Mutational analysis of a nanobody designed against a putative pre-16S rRNA nuclease

The target is a putative pre-16S rRNA nuclease from the Parcubacteria group, or possibly one domain of it. The site examined comprises two helical segments and their adjoining loops.

Target sequence: MKYLGIDYGRARIGLAVSDEGGTFAFPLGVINNARGLVEIAKAIADEGAMSLVIGLPQAIEGMDQSLILEIRQFAEGLKDKIGLPVFFENEMLTSKIAEASSKASSDAAAAALILQSFLDRQNRVS

Starting binder, a 117-residue nanobody: QVQLVESGGGLVQAGGSLRLSCAASGITGIILFMAWYRQDPGKQRALVARINRNGSIYYDDSVKGRFTISRDNAKNTVHLQMNSLKPEDTAVYYCNALIDEPADHYWGQGTQVTVSS

Folding the sequences together gives this model.
Amino acid sequence: MKYLGIDYGRARIGLAVSDEGGTFAFPLGVINNARGLVEIAKAIADEGAMSLVIGLPQAIEGMDQSLILEIRQFAEGLKDKIGLPVFFENEMLTSKIAEASSKASSDAAAAALILQSFLDRQNRVS
Amino acid sequence: QVQLVESGGGLVQAGGSLRLSCAASGITGIILFMAWYRQDPGKQRALVARINRNGSIYYDDSVKGRFTISRDNAKNTVHLQMNSLKPEDTAVYYCNALIDEPADHYWGQGTQVTVSS
């Protein structure tokens, strides 16, 4: 089963894709959030993805949680408009790594880290 | 306007076969994938099979080896060949397409499949 990894940002969204076996994650690219739904739908069709994995920052008591709510609302929109299963993966460290770079490849690399973490967890359970 | 029209549903004995067809018309964008969903009373629609634009196919585990999804690109038509049917395959089956402009799902009206023992 092929997965699409998503690193949500308010301006840009990083994308990653797994191999067909769901073992390794690879950076795919970066898209503008304003067209995020359309561009994710195209990536799904072009790559043959069957499930989505979205990075979700871990909630920390006392911190502003508006981004977490925004990500959850975005995920609901994906489920509603695209109709694929959506999974969340903890991404506290990957967001910090992506902020250290202003390049599009760093956003896609963050998405690949999120997706790889999810795949490693899935394969350990089996 | 986009329309999906299903056909081929009906009543069949267990072990029998049905072929569902779905024709899409009024398409103003690109079909990214076509799929078949089923709906049991009181439940959400569940994905049965999907064929992506790149040709990759997904089947729910309960139908693998019994059902085959196929596509006729020239006619924007998707088929579901349903073999070795079981009473538990009884449901309303919906054709679904994801189209890029606007990015949204389109649904048929549904076709009843009933498998009797």

All structures and changes in binding are computed, not measured. Numbering is sequential along each chain, and residues belong to the binder unless assigned to the target. Each variant is made from and compared with the parent, the best design so far.

1. F33Y adds a hydroxyl in CDR1 of the starting design, which has no reliable pose from which to read contacts. The variant's predicted affinity for the target increases greatly. Y33 rests against target I44, and its more polar ring may help settle the binder in one orientation. F33Y is carried forward.

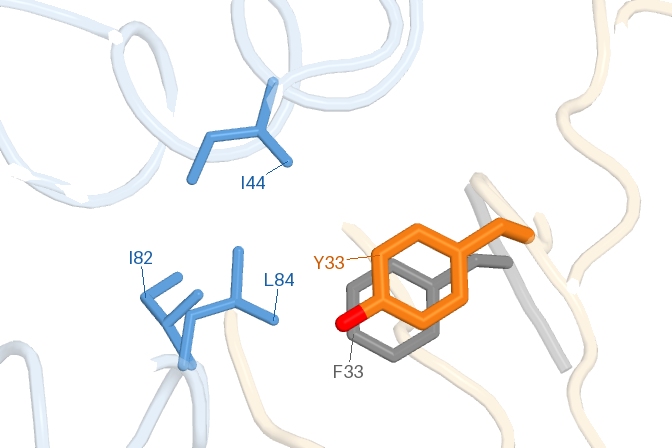
F33Y, with the old side chain in gray, the new one in orange and target I44, I82 and L84 in blue. Each close-up shows one of several predicted models, with close polar atoms joined by dashes; the description keeps to bonds found in a majority of the models.

2. N54Y replaces a CDR2 asparagine that hydrogen-bonds to the backbone of target D46. With N54Y introduced, the binder's predicted affinity falls sharply. No dependable pose remains, suggesting that this particular parent accommodates the exchange poorly. The mutation is dropped.

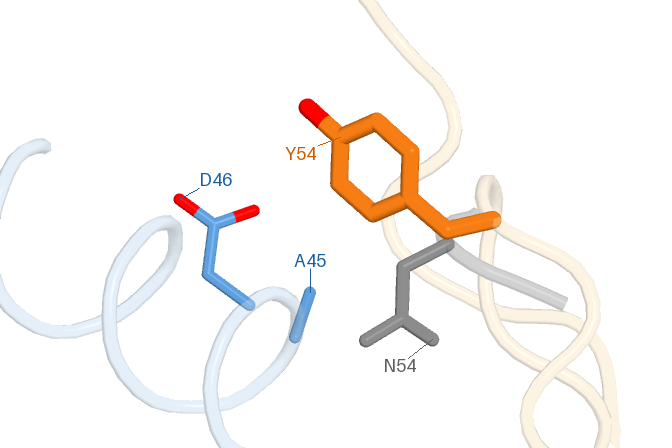
N54Y overlaid on the parent's pose, with target A45 and D46.

3. D100V removes the charge from a CDR3 residue lying against target K42. The modelled complex is likely much looser than the parent's, and the variant cannot be placed with confidence. Losing an attraction to the lysine, with nothing to compensate, may be responsible. The parent is retained.

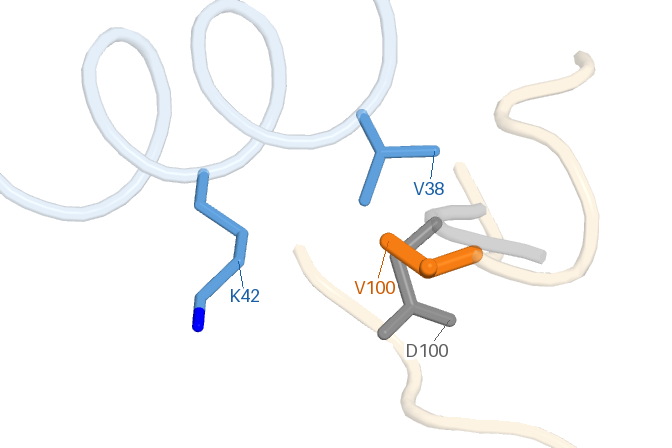
D100V with target V38 and K42.

4. L32F enlarges a CDR1 residue that contacts target A41, K42 and A45. Relative to the parent, L32F is predicted to strongly disfavor complex formation. No convincing pose emerges, perhaps because the ring is too bulky to fit against this helix. L32F is discarded.

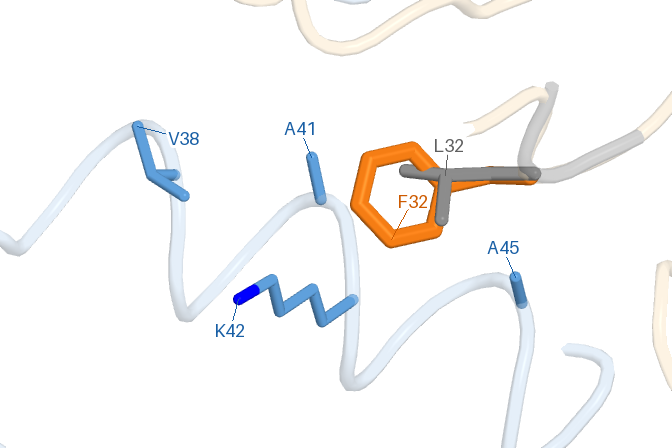
L32F overlaid on the parent's pose, with target V38, A41, K42 and A45.

5. L32V/N54K shortens that same leucine and puts lysine in place of the asparagine bonded to the target D46 backbone. The variant's predicted affinity increases. V32 contacts target A41, I44 and A45, while K54 keeps the backbone bond and adds target G48. The pose shifts: Y33 meets target L84, and Y33 and R50 hydrogen-bond to the backbones of target I82 and G83, respectively. R50 loses its bond to the target A49 backbone, R53 its salt bridge to target D46, and Y58 its packing on target M50. A compact valine and a positive charge near target D46 and E47 may both help, but their effects are not separated. This variant becomes the parent.

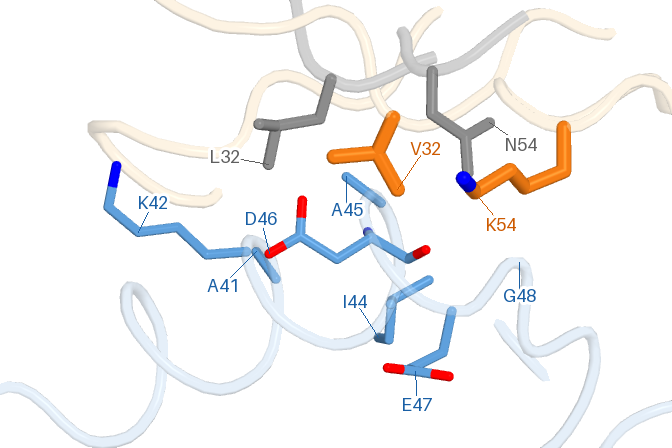
L32V/N54K with target A41, K42 and I44 through G48.

6. Y33L/E101Q alters the tyrosine engaging target I82 and L84, and a CDR3 glutamate that touches target V38 and forms salt bridges with target R35 and K42. With both introduced, computed affinity falls steeply. No reliable pose is found. Leucine lacks the hydroxyl and glutamine the charge, so either loss could be responsible. Neither mutation is kept.

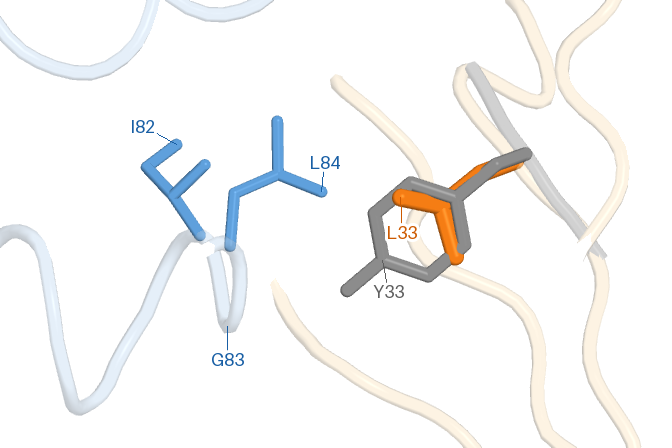
Y33L overlaid on the parent's pose, with target I82, G83 and L84.

7. N52W/Y58V changes two CDR2 residues: N52 hydrogen-bonds to the target G48 backbone and lies against target M50, which Y58 only grazes. The predicted complex is likely far looser than the parent's, and its geometry is uncertain. A bulky indole in place of a small hydrogen-bonding residue is a plausible cause, although Y58V may contribute. The parent stands.

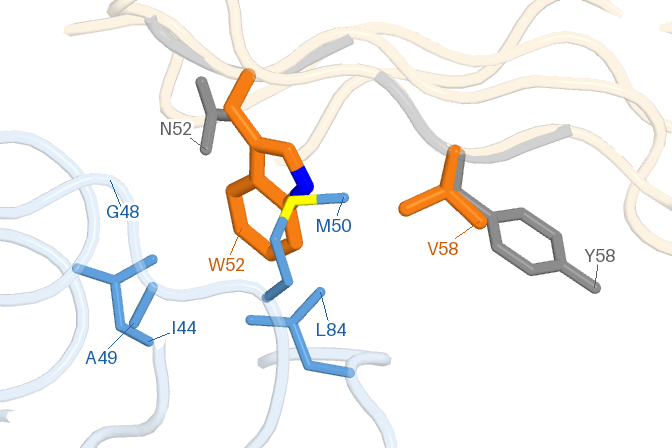
N52W/Y58V overlaid on the parent's pose, with target I44, G48, A49, M50 and L84.

8. D100V/A103V places two valines in CDR3. D100 here contacts target A41 and forms a salt bridge with target K42, while A103 contacts target L37 and V38. In the model, the pair seems to favor complex formation. V100 loses the salt bridge but keeps its packing, and V103 additionally reaches target A41, which V32 releases. D104 and H105 stop packing against target K81, and H105 hydrogen-bonds to its backbone instead. Broader nonpolar coverage of the helix may offset the lost charge. The contrast with variant 3 could reflect A103V, the altered parent or both. Both valines are carried forward.

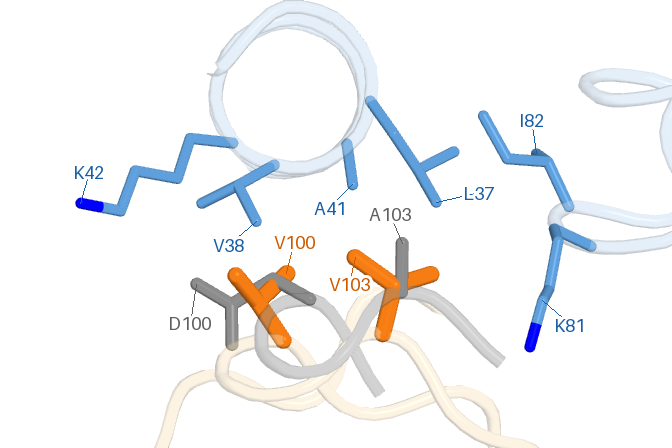
D100V/A103V with target L37, V38, A41, K42, K81 and I82.

9. K54D/Y58W reverses the charge of a lysine that bonds to the target D46 backbone and contacts target E47 and G48, and enlarges the ring skimming target M50. The variant's predicted affinity decreases greatly. D54 retains only target G48, although W58 packs against target M50, V32 regains target A41 and N52 bonds to the target A49 backbone. Repulsion from target D46 and E47 is a likely cause, but Y58W is not tested alone. The pair is rejected.

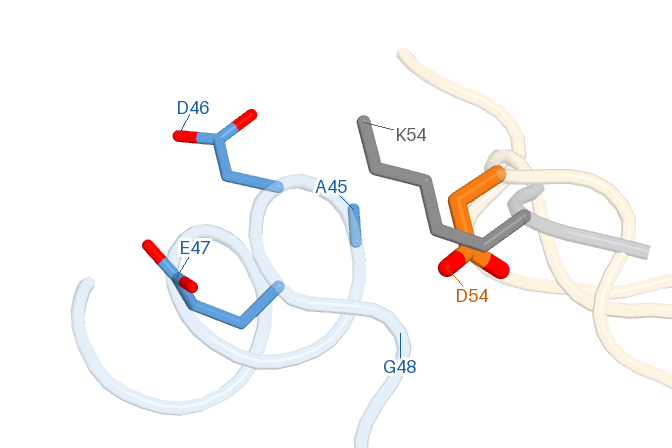
K54D with target A45, D46, E47 and G48.

10. I57T/Y58D makes two CDR2 residues more polar, each in marginal contact with target M50. With the pair introduced, predicted affinity holds steady. Both new residues still only brush that methionine, consistent with peripheral positions. The parent is unchanged.

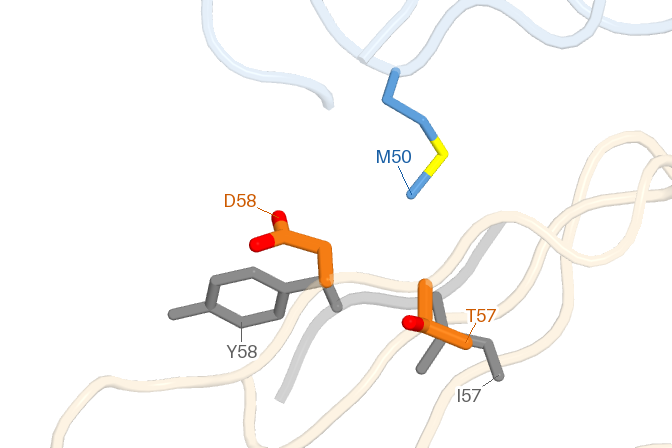
I57T/Y58D with target M50.

11. S56A/Y58D removes the hydroxyl of a serine resting on target M50 and again replaces the marginal tyrosine. The modelled complex is likely no different in stability from the parent's. A56 preserves the contact and D58 remains marginal, so the serine hydroxyl appears dispensable. Neither mutation is adopted.

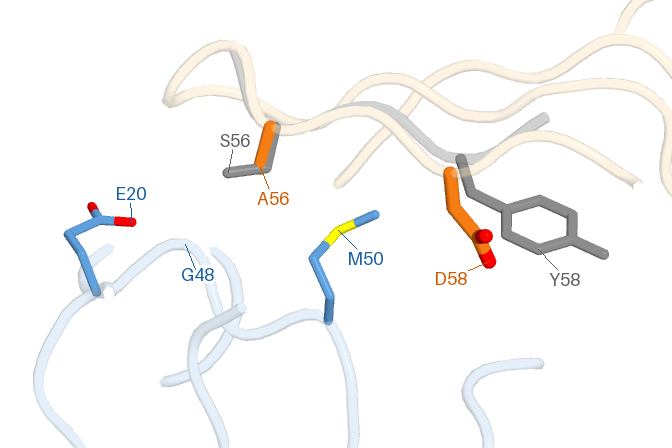
S56A/Y58D with target E20, G48 and M50.

12. K54Y/Y58D combines the same change at 58 with replacement of the lysine beside target D46, E47 and G48. The pair is predicted to leave complex formation essentially unaffected. Y54 keeps the backbone bond and packs against all three residues, while D58 grazes target M50 and P85. R53 regains its salt bridge to target D46, and N52 loses packing on target G48. These changes may cancel, and the parent stays.

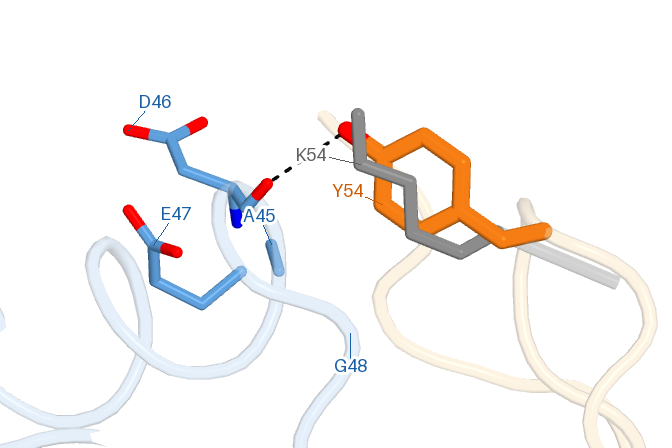
K54Y from the double mutant, with target A45 through G48.

13. K54Y alone replaces that lysine beside target D46, E47 and G48. The variant's predicted affinity is maintained. Y54, R53 and N52 behave as in variant 12, and the R53 salt bridge may compensate for the missing lysine charge. Comparison with variant 2 suggests that tolerance of tyrosine depends on the surrounding sequence and pose. K54 is retained.

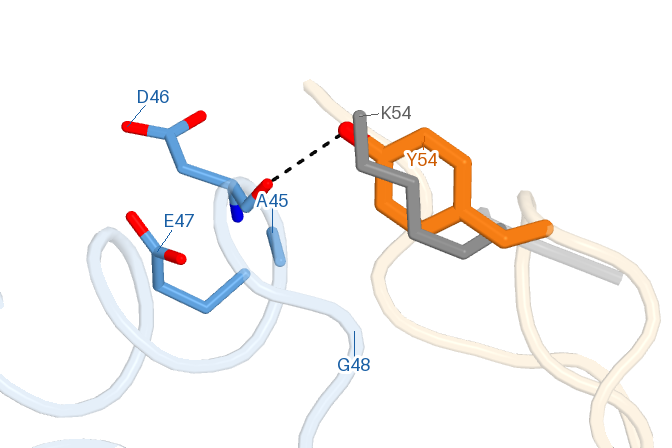
K54Y alone, with target A45 through G48.

14. Y58Q substitutes a flexible amide for the ring at the edge of target M50. With Y58Q introduced, computed affinity stays about level. Q58 contacts target M1 and M50 and hydrogen-bonds to the latter's backbone, so the contacts do not explain the absence of a gain. The mutation is not kept.

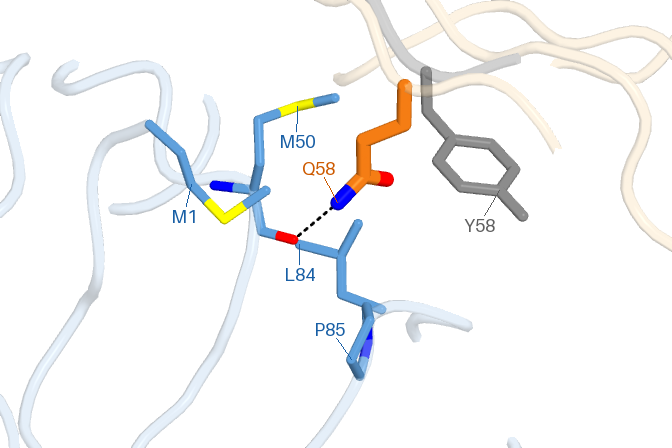
Y58Q with target M1, M50, L84 and P85.

15. I99V trims a CDR3 residue with no persistent target contact. The predicted complex is likely about as tight as the parent's. V99 also makes no lasting contact, which probably explains the neutral result. The parent remains.

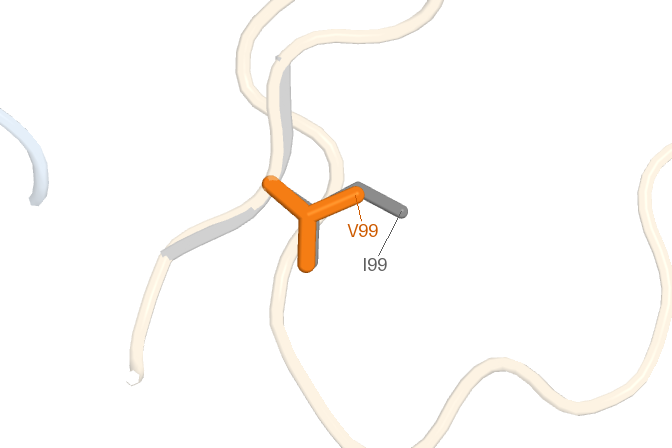
I99V, with no target residue near enough to draw.

The best design is variant 8, which carries L32V/F33Y/N54K/D100V/A103V. Its interface is modelled with confidence, and its predicted binding is far stronger than that of the starting design.

Final sequence: QVQLVESGGGLVQAGGSLRLSCAASGITGIIVYMAWYRQDPGKQRALVARINRKGSIYYDDSVKGRFTISRDNAKNTVHLQMNSLKPEDTAVYYCNALIVEPVDHYWGQGTQVTVSS

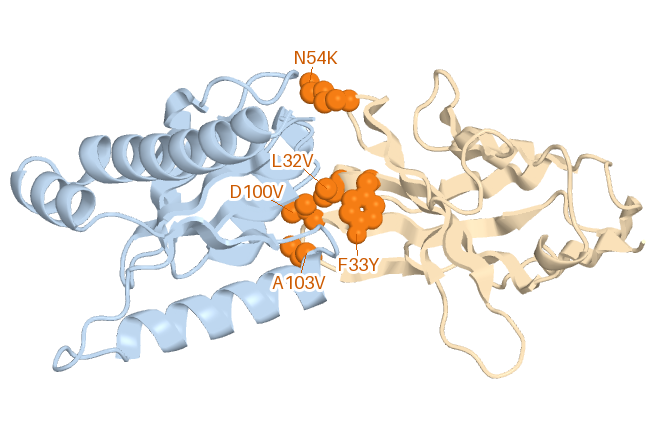
The final complex, with the target in pale blue, the binder in pale orange and the mutated side chains as orange spheres.

Against this target, the predictions favor compact nonpolar side chains along the helix from target L37 to A45, supplied by valines at binder positions 32, 100 and 103. Complementary charges flank this patch: E101 pairs with target R35 and K42, and D104 with target K81. Hydrogen bonds to the target backbone complete the interface, linking Y33, R50 and H105 to target I82, G83 and K81, and N52 and K54 to target G48 and D46.

Tyrosine is preferred at 33, and position 54 accepts lysine or tyrosine in the final background. Positions 56 to 58 and 99 tolerate several substitutions without predicted gain. The predictions disfavor phenylalanine at 32, and D100V or N54Y alone in the early parent. On the evidence of paired mutations only, they also caution against a bulky residue at 52, an acid at 54, and removing Y33 together with the E101 charge.